Biochemist: This site on a putative bacterial acetyltransferase mixes oily and aromatic side chains with charges of both signs. How can a helical minibinder cover the former while accommodating the latter?

The target is: MIIRKYDRKDCKAITKLFYDTVHTINRKHYTRAQLNVWADGYPDLDLWTSRFLSSHTLVAFDDGVLVGFGNIDDQGCLDMLYVHKDHQHKHIATMLCDQLEKLTQCKITTYASITAKGFFEKRGYKLIKTNNVIRKGIALTNFLMEKE

The starting binder is: SWRRRELRRRLRILEIGLDLAQNPDRNNLAQRARFIFALNYNPLPPEEQRAASRLEDVLASRSGSRRQRRRVLRRIIRELRRVIRRVRRELRQ

The predicted pose of the binder on its target:
């Protein structure tokens, strides 16, 4: 398995992985209406590329197939961390997170989904606040978490 | 502390929003990306989120007259300035 820096060519594969993971893995804790607001399947690739280029974005490949991605900014915000639905048992989230956390000297914050909360707790993140965010009339729960 | 870091993050996003509202015709893809991603994935508190979401809607919309768009943007600018002042006051505490 290879973890490398994001390249512009990765964006389409990343947005597909994001959509697939949200609509399968996160289904355990979110309704279909919530998932559709979270990932509507029509990503603006220019906006996604710009966000990934303006932060520290890593991509994980296994046998030439994109299996995960994540990013962290210069302020210590771990913005996104997603692993392919068919590769959940390979510790890919752990390996990505280990490398992302090394890219900053700041305290690390993240807005974890209900699905991801336990993963971050096991990594030593502490719950700071529960958020209910309304997007397009749909409420989505996430958790502000912090690691020293 | 997490409090000060979160206040600074909120302030940065709101200030980006204010700049976008004041310069709606300028192509600021990086600022727009940071703004939109925060609204979707790293949310602001409810009042701030509502003001920012109204801006997102106006910037995405191409309907209505230029005069109406300007009028709505002026209202959004006033709201953004009000919440920015509140966050700045909290940072001083």

Structural biologist: We can compare each candidate with the baseline, the best design so far. None of these binders has been made or assayed; structures and outcomes alike are computed.

Biochemist: What does F to V at position 37 of the binder do?

Structural biologist: Predicted affinity decreases sharply. F37, on helix 2, nestles against the target's L47, W48, R51 and M80. Valine yields no reliable binding pose, probably because it is too small to span that patch.

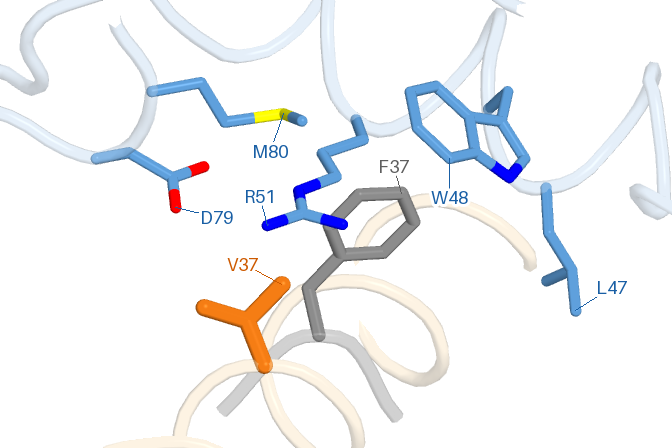
F to V at position 37, with the old side chain gray, the new one orange and target L47, W48, R51 and M80 blue. The close-ups each come from a single predicted structure, whose polar contacts are dashed; the text goes by what most predictions agree on, which may be fewer bonds.

Biochemist: And F to L at position 37?

Structural biologist: That also ranks far lower, with no dependable pose. Leucine is larger than valine and still oily, which suggests that the patch favors the broad aromatic ring.

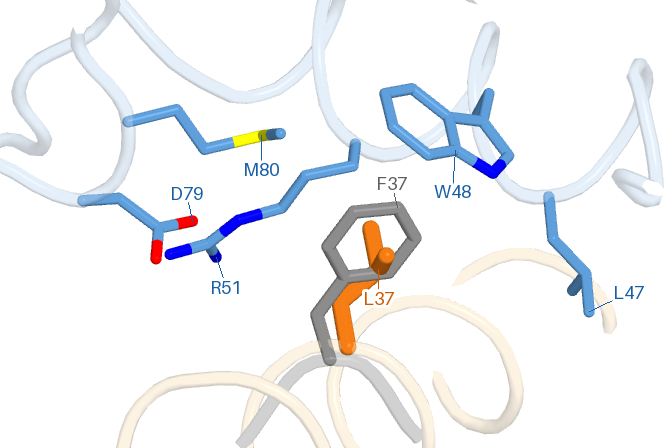
F to L at position 37, beside target L47, W48, R51 and M80.

Biochemist: What about F to R at position 37 with N to R at position 42?

Structural biologist: Computed binding goes down steeply, and the binder cannot be placed with confidence. Loop residue N42 originally rests against target Y111. Losing F37 could be explanation enough, but the two effects aren't separated.

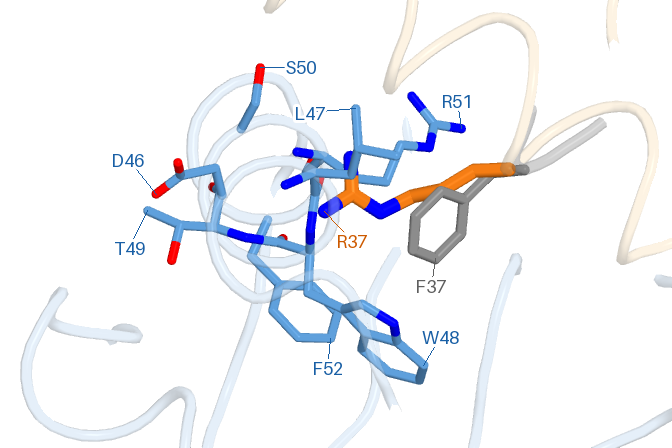
F to R at position 37, overlaid on the earlier pose near target L47, W48 and R51.

Biochemist: How does P to A at position 43 fare?

Structural biologist: Predicted affinity increases, and A43 joins the baseline. This loop residue trades contacts with target Y111, V133 and N142 for one with N131. Binder Y41 now meets Y111 and makes a backbone hydrogen bond to N142, while binder E6 swaps its hydrogen bond to Y111 for a salt bridge with target K129. Removing proline's constraint may let the loop settle differently.

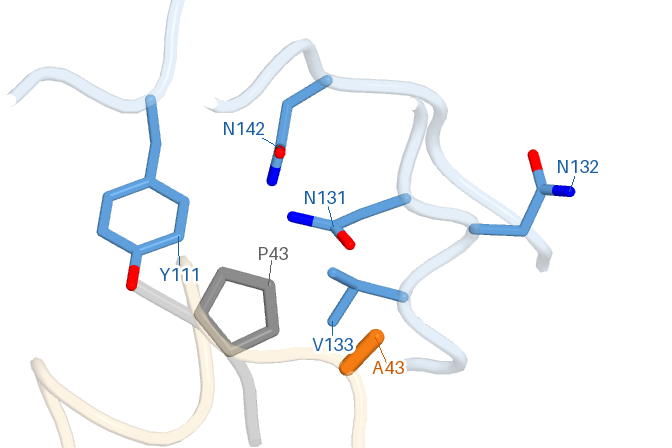
P to A at position 43, with target Y111, N131, V133 and N142.

Biochemist: And W to R at position 2?

Structural biologist: The ranking hardly moves, so W2 stays. On helix 1, it lies against target I128 and K129, whereas arginine only grazes I128. That packing seems to contribute little.

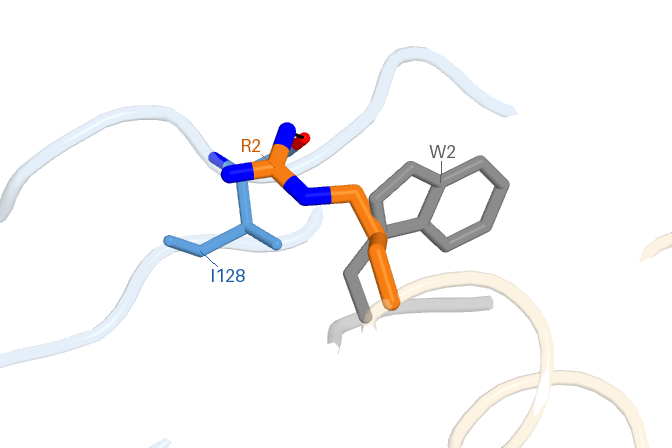
W to R at position 2 near target I128, with the old binder overlaid on the new pose.

Biochemist: What happens with L to E at position 39?

Structural biologist: It is predicted to diminish binding greatly. L39, on helix 2, only brushes target V133 and R135. In a shifted pose, glutamate meets target C77 and sits near D73, whose negative charge may repel it. Binder F37 also loses target M80, and binder N40 its hydrogen bond to R135.

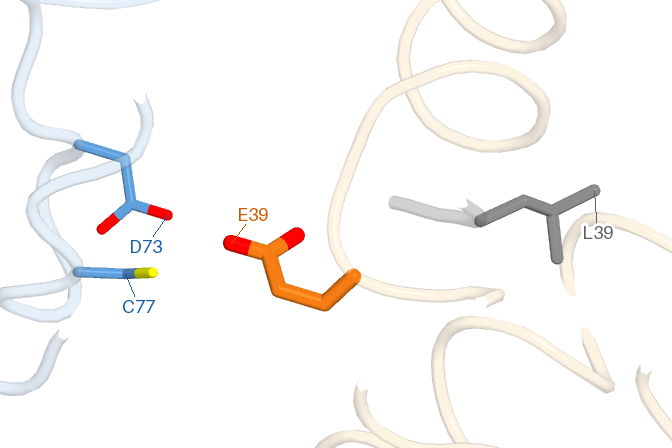
L to E at position 39 near target D73 and C77, with the old binder overlaid on the new pose.

Biochemist: Take R to E at position 9 with L to H at position 39.

Structural biologist: This candidate ranks lower. Binder R9 donates a hydrogen bond to target Y111, which glutamate scarcely reaches, and histidine merely skims target V133. Binder F37 and Y41 lose their packing with target M80 and Y111, respectively. Either change could be responsible.

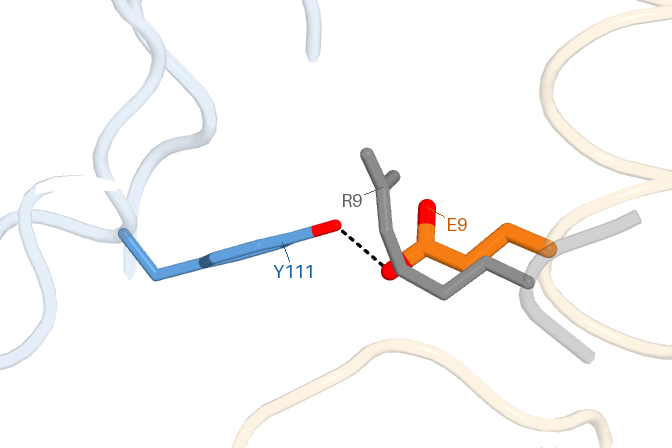
R to E at position 9, beside target Y111.

Biochemist: What about A to S at position 33 with N to H at position 42?

Structural biologist: Computed binding goes up, and both enter the baseline. Serine keeps alanine's contact with target L47 and adds hydrogen bonds to the backbone of L47 and R51. Histidine preserves asparagine's packing and hydrogen bond with target Y111. The small hydroxyl is a plausible contributor, but the gain belongs to the pair.

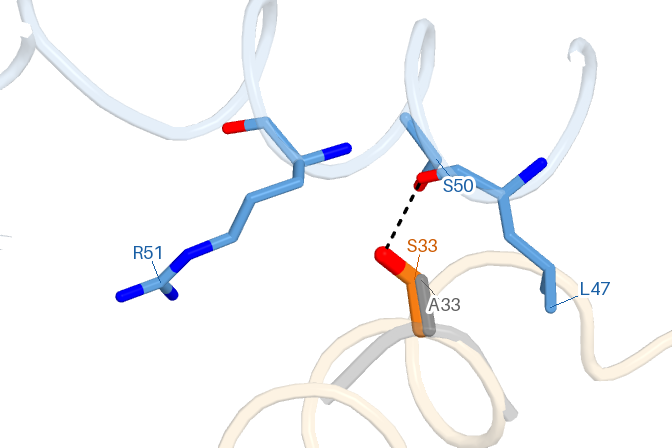
A to S at position 33, with target L47, S50 and R51.

Biochemist: And L to Q at position 29 with S to F at position 33?

Structural biologist: Together they are expected to reduce affinity substantially. Binder L29 covers target D46, L47 and S50, which glutamine hardly touches. F33 leans on target R51 but lacks serine's hydrogen bonds, and binder F37 loses target L47 and W48. Added bulk may pry helix 2 away, though neither change is isolated.

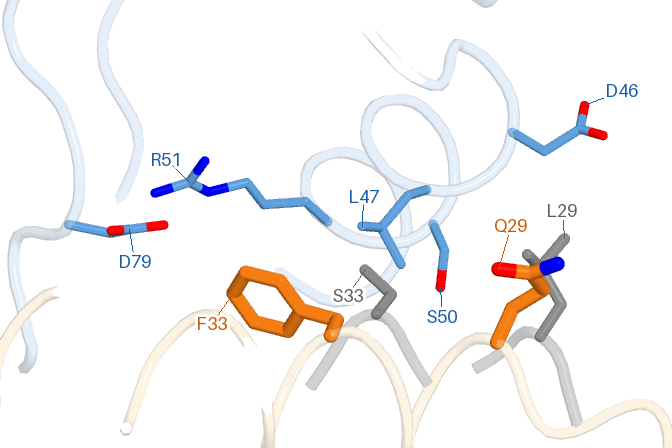
L to Q at position 29 and S to F at position 33, near target D46, L47, S50 and R51.

Biochemist: What does Y to K at position 41 do?

Structural biologist: It is predicted to boost binding, so K41 is carried forward. Lysine retains tyrosine's packing against target Y111 and the backbone hydrogen bond to N142, and its charged tip adds a salt bridge with target D79. That apparently outweighs the nearby positive charge of target R51 and the loss of binder E6's bridge to K129.

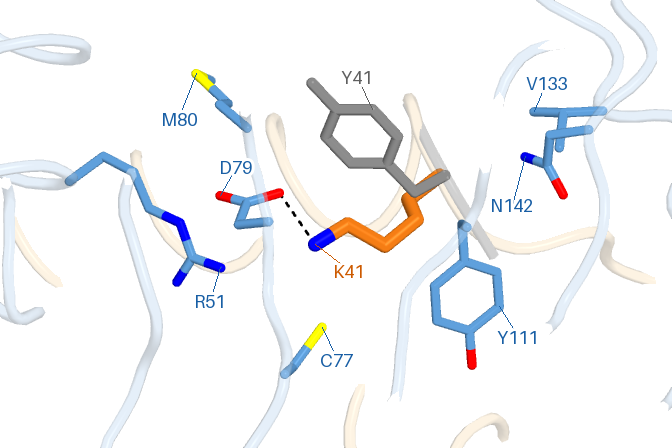
Y to K at position 41, among target R51, D79, Y111 and N142.

Biochemist: And R to E at position 86?

Structural biologist: Predicted affinity decreases steeply. The pose moves, yet neither residue at this helix 4 position keeps contact with the target, so the contacts don't explain it.

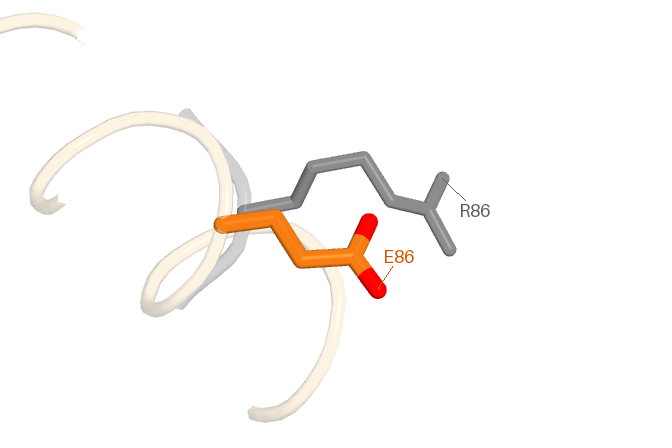
R to E at position 86, with the old binder overlaid on the new pose and no target residue nearby.

Biochemist: How about Q to L at position 31?

Structural biologist: Computed binding is essentially unchanged, and Q31 remains. Although on helix 2, neither side chain steadily engages the target.

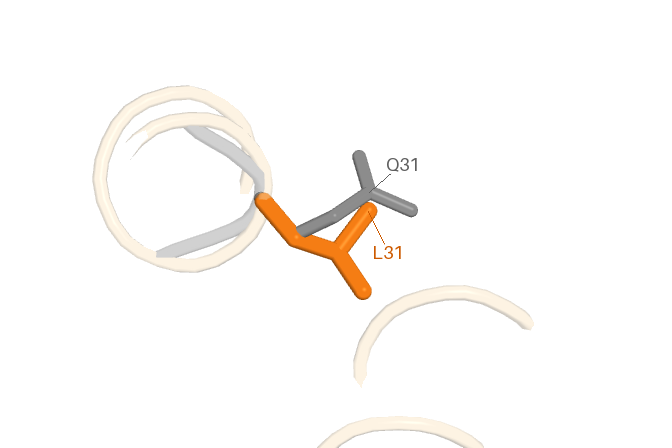
Q to L at position 31, with no target residue close enough to draw.

Biochemist: Suppose we combine A to R at position 30 with S to N at position 53.

Structural biologist: The pair ranks far lower, without a trustworthy pose. In the baseline, A30 just brushes target S50, and S53, on helix 3, has no lasting contact, leaving no obvious cause.

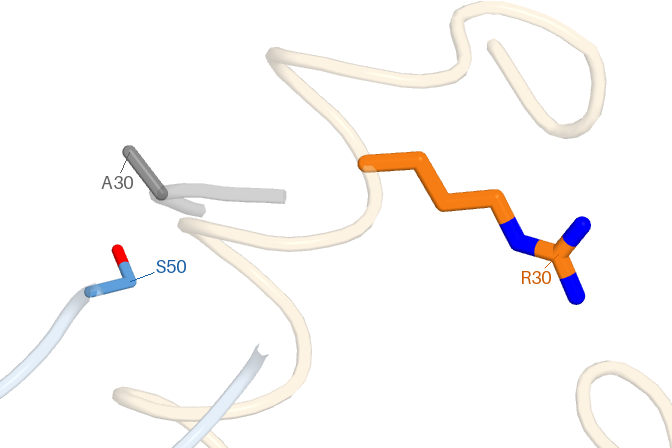
A to R at position 30, overlaid on the earlier pose near target S50.

Biochemist: And S to N at position 53 alone?

Structural biologist: Computed binding again goes down sharply, with no reliable pose. This change alone could therefore account for the pair's result, though the contacts don't reveal why.

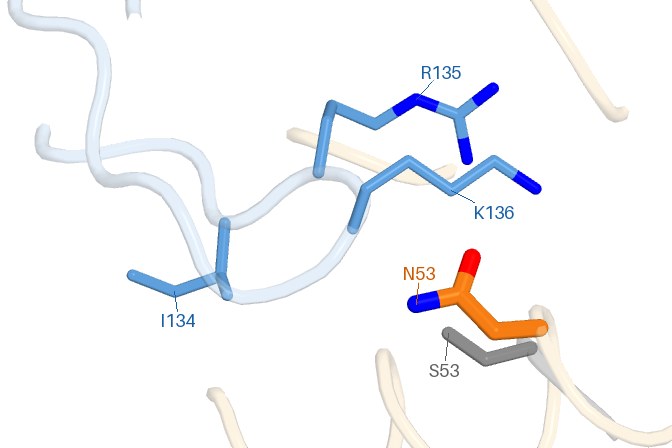
S to N at position 53, overlaid on the earlier pose near target I134, R135 and K136.

Biochemist: What comes of L to W at position 39?

Structural biologist: It is expected to reduce affinity. Tryptophan rests against target R135, which leucine only grazes, but binder W2 loses target L144 and binder R9 its hydrogen bond to Y111. Replacing leucine seems to disturb contacts elsewhere.

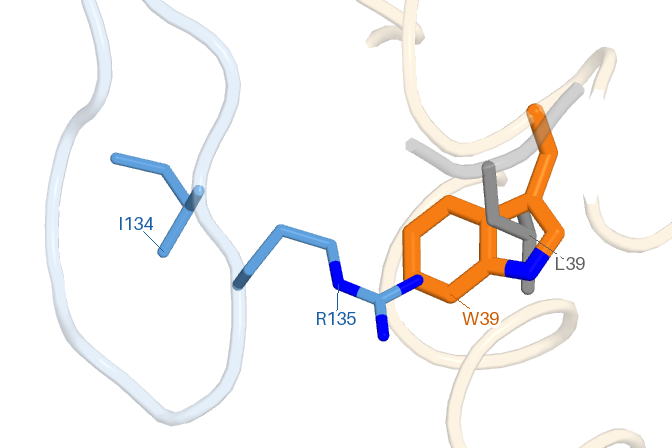
L to W at position 39, beside target I134 and R135.

Biochemist: And L to F at position 44 with S to N at position 53?

Structural biologist: Predicted affinity holds about level, so neither is kept. Loop position 44 makes no steady contact either way, and N53 lightly touches target I134 and R135. Binder E6 replaces R9 in bonding to target Y111, and K41 gains a hydrogen bond to target D79's backbone. F44 appears to offset N53's penalty, by an unclear route.

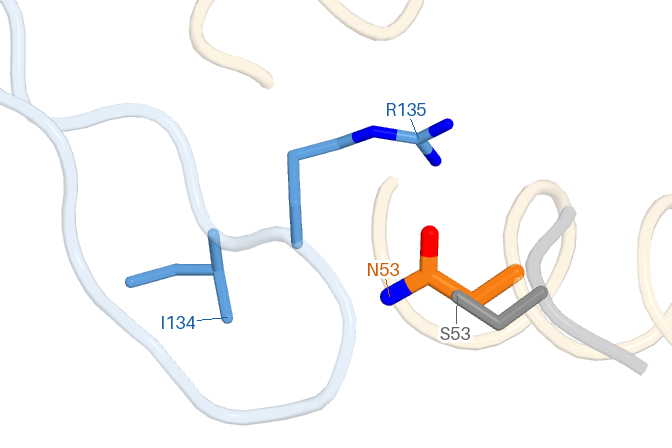
S to N at position 53, beside target I134 and R135.

Biochemist: What about R to A at position 54?

Structural biologist: It ranks about the same, and the baseline stands. Neither residue holds on to the target from this spot on helix 3, and binder W2 loses target L144 without evident cost.

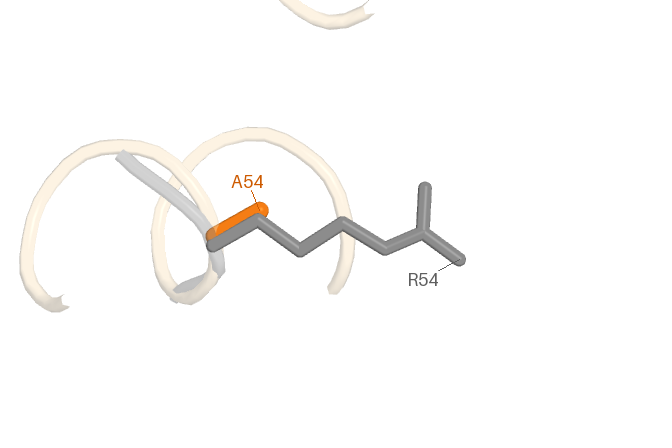
R to A at position 54, with no target residue nearby.

Biochemist: And A to R at position 30 with Q to L at position 31?

Structural biologist: Computed binding barely moves, and neither is adopted. Arginine skims target S50, as alanine does, and also S54, while position 31 still has no steady partner.

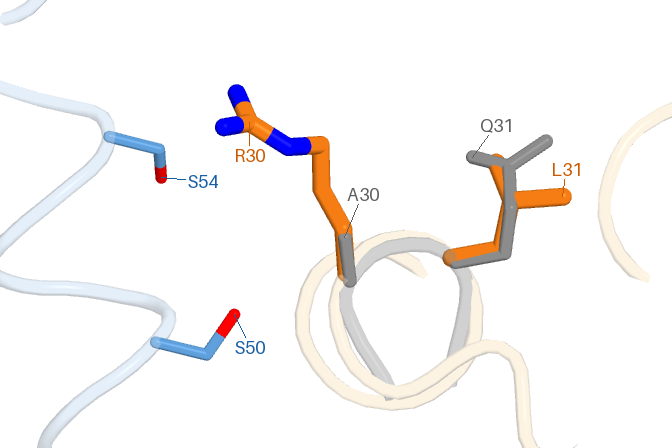
A to R at position 30 and Q to L at position 31, with target S50 and S54.

Biochemist: Which design comes out best overall?

Structural biologist: The one carrying S33, K41, H42 and A43. It ranks far higher than the start, with a confidently predicted interface.

Its sequence is: SWRRRELRRRLRILEIGLDLAQNPDRNNLAQRSRFIFALNKHALPPEEQRAASRLEDVLASRSGSRRQRRRVLRRIIRELRRVIRRVRRELRQ

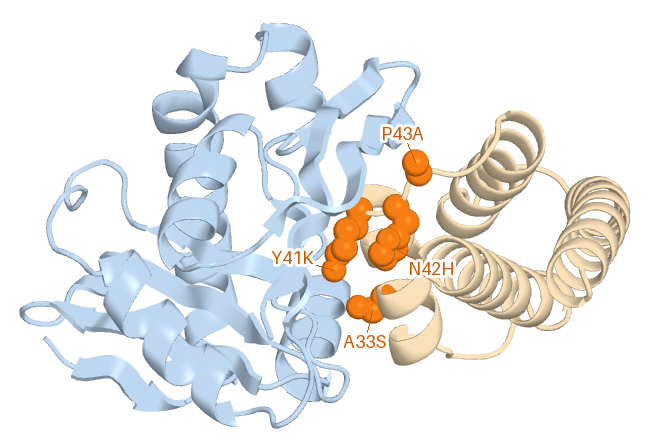
The final complex, with the target pale blue, the binder pale orange and side chains that differ from the start as orange spheres.

Biochemist: So what does this target want from a binder?

Structural biologist: The predictions favor phenylalanine at binder position 37 against target L47, W48, R51 and M80, supported by oily L29 and small, hydrogen-bonding S33. They favor lysine at 41 to reach target D79, and alanine over proline at 43. Around these, binder R9 and H42 hydrogen-bond to target Y111, while binder N40 and E56 offer target R135 a hydrogen bond and an opposite charge.

They argue against smaller aliphatic residues at 37, glutamate or tryptophan at 39, and a bulky 33 combined with a polar 29. Glutamate at 86 and asparagine alone at 53 are also disfavored, so even positions without steady target contacts need care.